Side-chain changes in a nanobody modelled against an actinomycete acyl carrier protein

A surface that mixes exposed hydrocarbon with charged groups poses a double problem, because a binder must cover the nonpolar atoms without stripping water from charges that it cannot pair. The helical site considered here, on an acyl carrier protein from Actinomycetes, was of this kind.

Target sequence: MTISSGEIVADLHELSDQLDLDLEEVEVSGASSLENDLGMDSLNLMDFLVFLEKKYRVKISDEHLNDVETISDIVHVLNEISPAAAGPTGDAAA

Starting nanobody sequence: QVQLVESGGGSVQAGGSLRLSCAASGNTDDIFRMGWFRQAPGKEREGVAALLVDGVWTYYADSVKGRFTVSLDNAKNTVYLQMNSLKPEDTALYYCAARKLIEDDYGKYYLSDTYWGQGTQVTVSA

The two are predicted to dock like this:
């Protein structure tokens, strides 16, 4: 399964109130900087990433966090660790 | 429905140490993040340190890195803040905070509002 930037953008919009972000007039895209464009601090990011871990059933390591600056970076990390390699292996199911 | 009880605050001279404790009780099952915030008079409340209950990620404000350490005792649902090399600017009311990640009946995830303790005063004299 490949996770798209559109999906992550939609997730962020869904959580914006819970993360205390004001995104009403902000253009959010894969290129958006989490801190500079979206106003996320390290705690918002922590909470968002834990949400994504649960939704996409992945485990994000501390090493991955050091290089996350944009939405695209999150998308890249999720796809690198996503069980897309395991997903349609429904080898047993296919 | 989560109760957070802080302890360990007090007065020390600059360069001293204090250890804060925060015990969580009540319905604690979905707590995913615990940590510490502080508020000095006339300032906004700021995050100090936090950690994930089931993870390895930690957060520290730049002003406390290398001096403060947050830790968790999972068996007691208790988070600690070890504060070393204290400075007068660390003087504040320190709050324990917890947040839940909740799955509803439809499999959708939500973040709770933050649960706060009553605060414990830390005063650092020059």
């Amino acid at each position: 399964m490949t996770i798209s930037s559109g999906e992550i953008v939609a997730d962020l919009h869904e959580l914006s109130d819970q993360l205390d972000l004001d995104l009403e007039e902000v253009e959010v895209s894969g290129a958006s900087s989490l801190e500079n464009d979206l106003g996320m601090d390290s705690l918002n990011l922590m909470d968002f990433l834990v949400f994504l871990e649960k939704k996409y059933r992945v485990k994000i390591s501390d090493e991955h966090l050091n290089d996350v600056e944009t939405i695209s970076d999150i998308v890249h990390v999720l796809n690198e660790i996503s069980p897309a390699a395991a997903g349609p292996t429904g080898d047993a199911a296919a | 429905q989560v109760q957070l009880v802080e302890s360990g605050g007090g007065s020390v001279q600059a360069g001293g140490s204090l250890r804060l404790s925060c015990a969580a009780s009540g319905n604690t099952d979905d707590i995913f993040r615990m940590g510490w915030f502080r508020q000095a008079p006339g300032k906004e409340r700021e995050g100090v340190a936090a950690l994930l209950v089931d993870g390895v990620w930690t957060y520290y404000a730049d002003s406390v890195k290398g001096r403060f350490t947050v830790s968790l005792d999972n068996a007691k649902n208790t988070v600690y803040l070890q504060m070393n090399s204290l400075k007068p600017e660390d003087t504040a009311l320190y709050y324990c905070a917890a947040r839940k990640l909740i799955e509803d009946d439809y499999g959708k995830y939500y973040l709770s509002d933050t649960y706060w303790g009553q605060g414990t005063q830390v005063t650092v004299s020059a």

All structures and binding outcomes were predictions drawn from modelled interfaces, and none was measured. Residues were numbered sequentially along each chain, without an antibody numbering scheme.

In the starting model, all three binding loops (CDR1 to CDR3) met the target, as did framework Phe37. CDR1 lay against target Met46, Asp47 and Val50, and CDR2 touched residues from Ser42 to Leu65. CDR3 reached target Glu14, Gln18 and Leu19, along with the stretch from Asp47 to Lys54. Each step made one change to the best design so far, called the parent, and was judged against it.

Changing tyrosine 109 to proline in CDR3 left an about equally good binder in the prediction. Proline kept the tyrosine's contacts with target Phe51 and Lys54 and added Lys55, while binder Glu103 formed a salt bridge with target Lys54. An aromatic ring thus appeared dispensable here. The parent was retained, as it was after every tie.

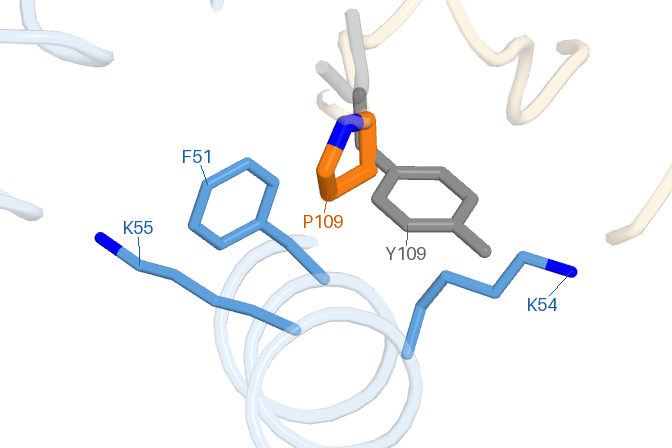
Tyrosine 109 (gray) to proline (orange), with target Phe51, Lys54 and Lys55 in blue. Only one of the repeated predictions is pictured each time, with dashes for its possible hydrogen bonds; the description keeps to bonds found in a majority of the models.

Changing tyrosine 109 to tryptophan was expected to leave affinity essentially intact. The larger ring rested on the same target residues, Phe51 and Lys54, and found no new partner for its extra surface.

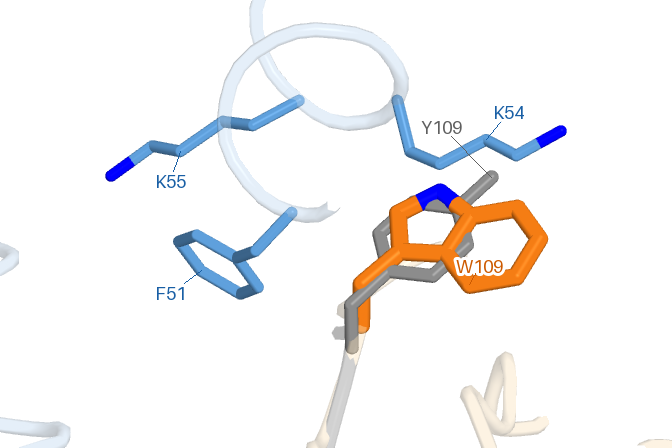
Tyrosine 109 to tryptophan, beside target Phe51, Lys54 and Lys55.

Leucine 52 to phenylalanine, in CDR2, was of interest because it hardly moved predicted binding. The ring kept target Met46 and Val50 and extended to Leu43 and Asp47. Losses elsewhere, including the backbone hydrogen bond from binder Leu111 to target Gln18, may have offset this wider coverage.

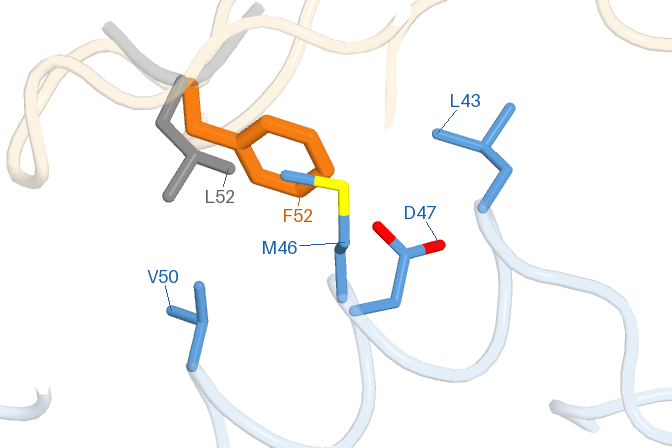
Leucine 52 to phenylalanine, with target Leu43, Met46, Asp47 and Val50.

Changing leucine 111 to proline in CDR3 left a weaker predicted binder, and the change was discarded. Leucine had nestled against target Gln18, Leu19 and Asp47 and hydrogen-bonded to Gln18 through its backbone. Proline, which is shorter and has no amide hydrogen, only grazed target Leu15, Gln18 and Phe51. Since the hydrogen bond had lapsed harmlessly in earlier steps, lost packing or an altered loop shape seemed the likelier cause.

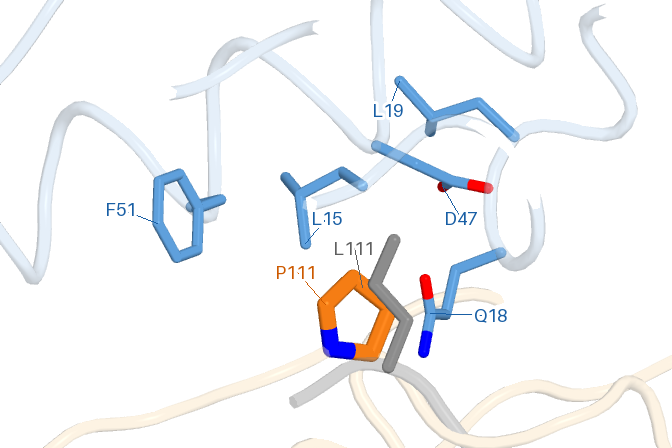
Leucine 111 to proline, with target Leu15, Gln18, Leu19, Asp47 and Phe51.

The neighbouring change, tyrosine 110 to histidine, was expected to preserve affinity. Tyrosine had merely brushed target Gln18, and histidine was similarly marginal at Glu14, suggesting that neither ring contributed much.

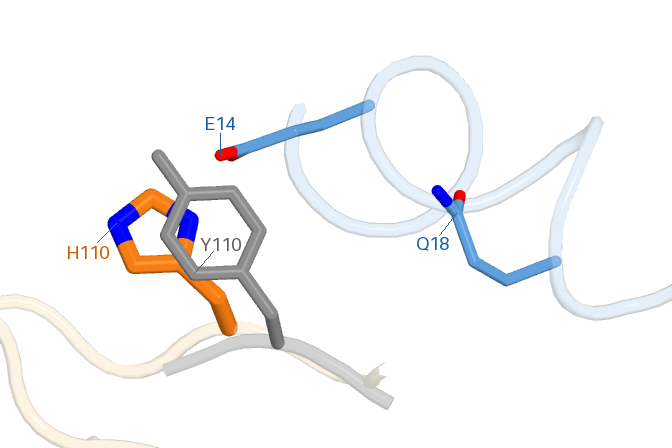
Tyrosine 110 to histidine, near target Glu14 and Gln18.

Tryptophan 57 to leucine, in CDR2, merited attention because it left predicted binding about level. Tryptophan had spread over target Met46, Leu49, Val50, Glu53, Ile60, Asp62 and Leu65, with a hydrogen bond to the Ile60 backbone. Leucine retained only Asp62 and Leu65. The contacts did not explain this tolerance, which cautioned against equating a broad footprint with importance.

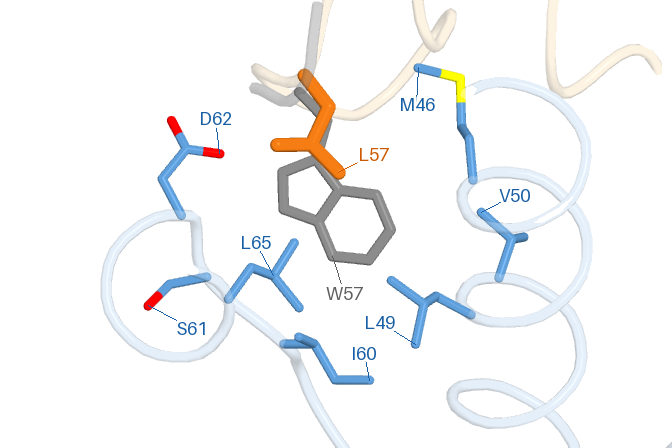
Tryptophan 57 to leucine, with target Met46, Leu49, Val50, Ile60, Ser61, Asp62 and Leu65.

Changing leucine 101 to aspartate in CDR3 made the nanobody a weaker binder in the model, so the parent stood. Leucine had covered target Val50, Phe51 and Lys54, whereas aspartate kept only Lys54, with which it formed a salt bridge. Binder Leu111 also lost touch with target Leu19. The new ion pair probably could not repay the cost of replacing hydrocarbon with a carboxylate beside a nonpolar patch.

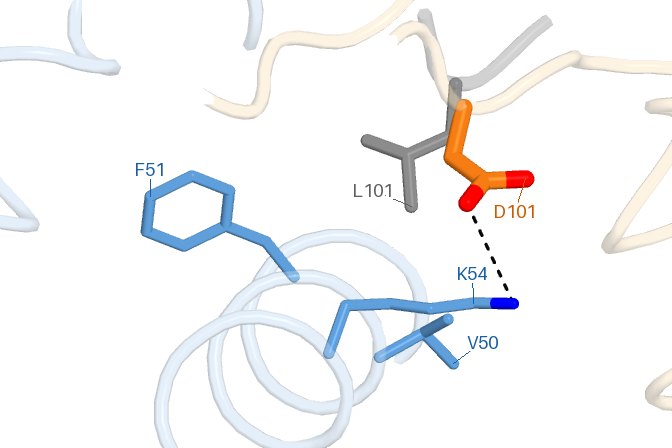
Leucine 101 to aspartate, with target Val50, Phe51 and Lys54.

Tyrosine 110 to methionine, in CDR3, was expected to have little effect on affinity. A glancing contact with target Gln18 gave way to an equally light one with Phe51. Like histidine, methionine pointed to a peripheral role for this side chain.

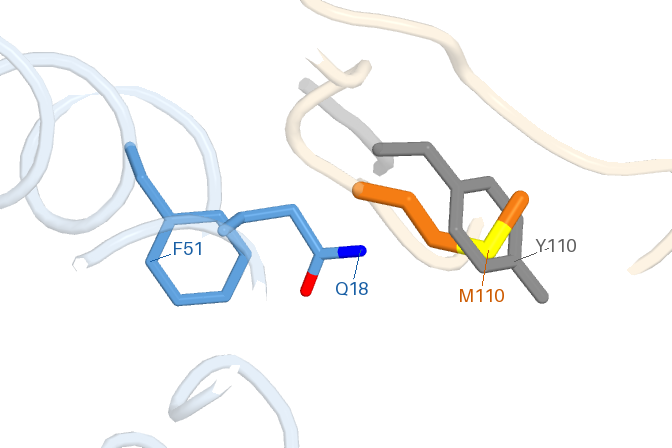
Tyrosine 110 to methionine, near target Gln18 and Phe51.

Arginine 33 to histidine, in CDR1, was of interest because it severely impaired predicted binding, and it was not kept. Arginine had lain against target Met46 and Asp47 and formed a salt bridge with the latter. Histidine still touched both and added Leu43, but offered Asp47 only a hydrogen bond. As histidine is shorter and mostly uncharged at neutral pH, the likely cause was poorer compensation of this target carboxylate, even with binder Arg99 still paired to it.

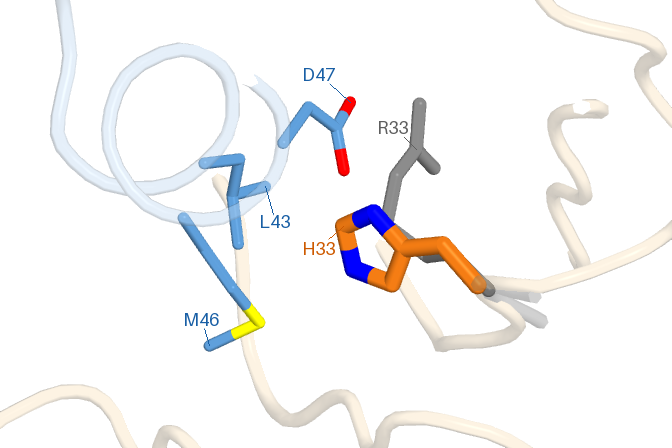
Arginine 33 to histidine, with target Leu43, Met46 and Asp47.

Changing threonine 58 to serine in CDR2 left a binder of about the same predicted strength. Both residues only skimmed target Met46, so the deleted methyl group had apparently done little.

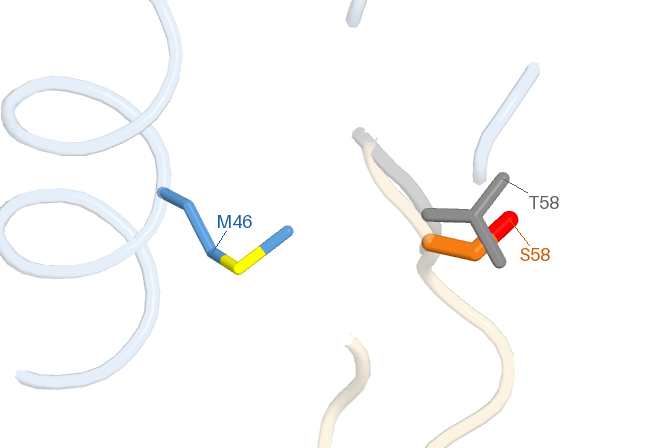
Threonine 58 to serine, near target Met46.

Changing leucine 101 to isoleucine in CDR3 was expected to raise affinity, and this design became the parent. Isoleucine met the same target residues, Val50, Phe51 and Lys54. Elsewhere, binder Trp57 withdrew from target Val50 and binder Leu111 from target Asp47, so the contacts alone did not account for the gain. Branching nearer the backbone may have improved the fit or steadied the loop, while preserving the nonpolar character that aspartate had removed.

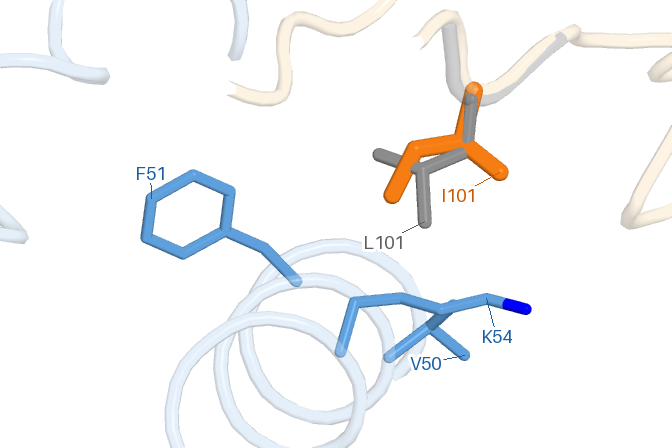
Leucine 101 to isoleucine, with target Val50, Phe51 and Lys54.

Lysine 108 to arginine, in CDR3 of the new parent, deserved a look because it scarcely shifted predicted binding. Lysine had formed a salt bridge with target Glu14, whereas arginine, despite its like charge, made no lasting contact. The bridge therefore seemed to be worth little.

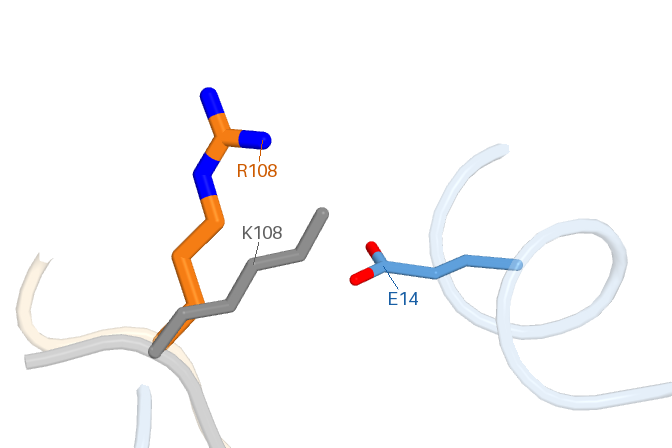
Lysine 108 to arginine, with target Glu14.

Tyrosine 109 to proline, now tried alongside Ile101, again left a comparable binder in the prediction. As before, proline touched target Phe51, Lys54 and Lys55. Binder Glu103 approached target Lys54 without a salt bridge this time, suggesting that the earlier tolerance of proline had not depended on that bridge.

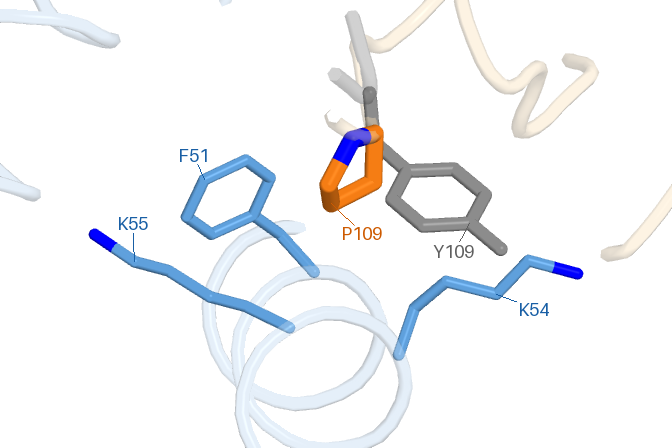
Tyrosine 109 to proline, with target Phe51, Lys54 and Lys55.

Valine 56 to serine, in CDR2, was expected to leave affinity much as it was. Valine had no consistent partner, whereas serine hydrogen-bonded to target Lys59, which also gained a salt bridge from binder Asp54. Meanwhile, binder Trp57 lost its hold on target Ile60 and Ser61. These effects may have cancelled, or the new polar bonds may have been little better than those to water.

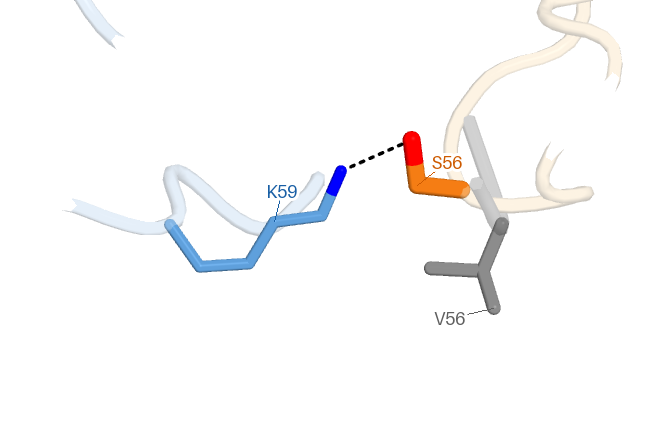
Valine 56 to serine, with target Lys59.

Lysine 108 to glycine, in CDR3, was informative because it did not appreciably move predicted binding. Removing the side chain abolished the salt bridge to target Glu14 and put nothing in its place. Together with the arginine result, this supported the inference that the pair was dispensable, as solvent-exposed ion pairs often are.

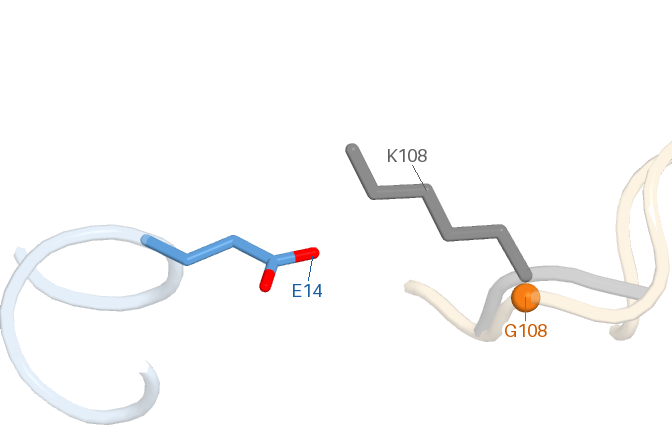
Lysine 108 to glycine, with target Glu14.

Changing serine 112 to proline in CDR3 left a stronger predicted binder, which became the parent. Neither residue made a sustained contact with the target. However, the adjacent binder Leu111 regained target Asp47 and newly reached Phe51, while binder Arg33 parted from target Met46 and binder Trp57 from target Ile60. Proline restricts backbone rotation, and it may have helped by holding Leu111 in a favorable position.

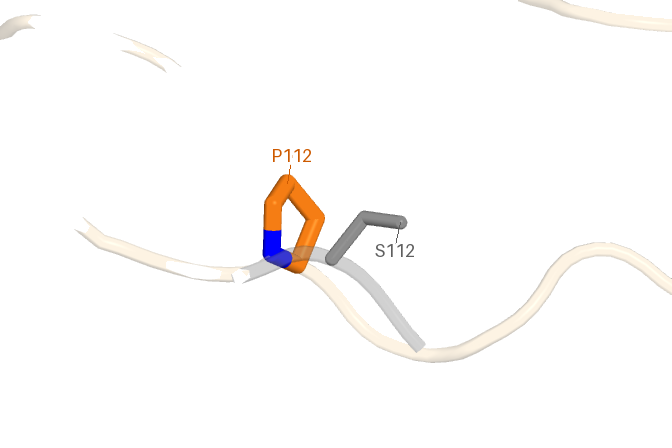
Serine 112 to proline, with no target residue near enough to be drawn.

The best design overall carried leucine 101 to isoleucine and serine 112 to proline. It was predicted to bind better than the starting nanobody, and its interface was modelled with confidence.

Final nanobody sequence: QVQLVESGGGSVQAGGSLRLSCAASGNTDDIFRMGWFRQAPGKEREGVAALLVDGVWTYYADSVKGRFTVSLDNAKNTVYLQMNSLKPEDTALYYCAARKIIEDDYGKYYLPDTYWGQGTQVTVSA

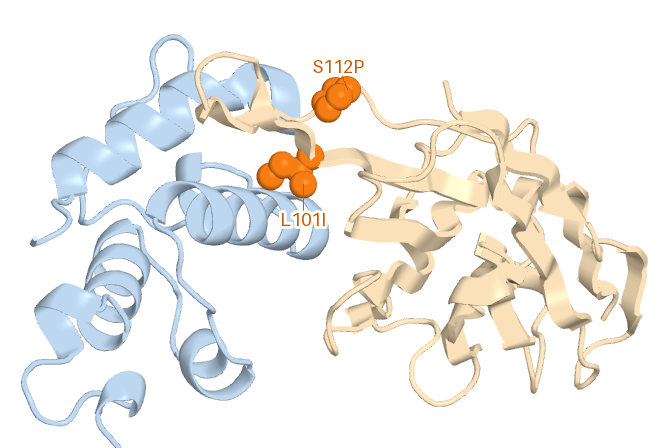
The final complex, with the target in pale blue, the binder in pale orange and the side chains that differ from the start as orange spheres.

Taken together, the predictions favored a binder that paired target Asp47 with positive charge and covered the nearby nonpolar surface with aliphatic side chains. In the binder, this meant arginine at 33, isoleucine in preference to leucine at 101 against target Val50, Phe51 and Lys54, and leucine at 111 against target Gln18, Asp47 and Phe51, followed by proline at 112. Binder Phe32, Phe37, Tyr59 and Arg99 also lined the final interface, but their importance was not tested. The changes tried at binder positions 52, 56, 57, 58, 108, 109 and 110 made little difference, so larger rings and peripheral polar bonds offered no clear predicted benefit. The changes to avoid were a carboxylate at 101, proline at 111 and, above all, loss of the charged partner for target Asp47 at binder position 33.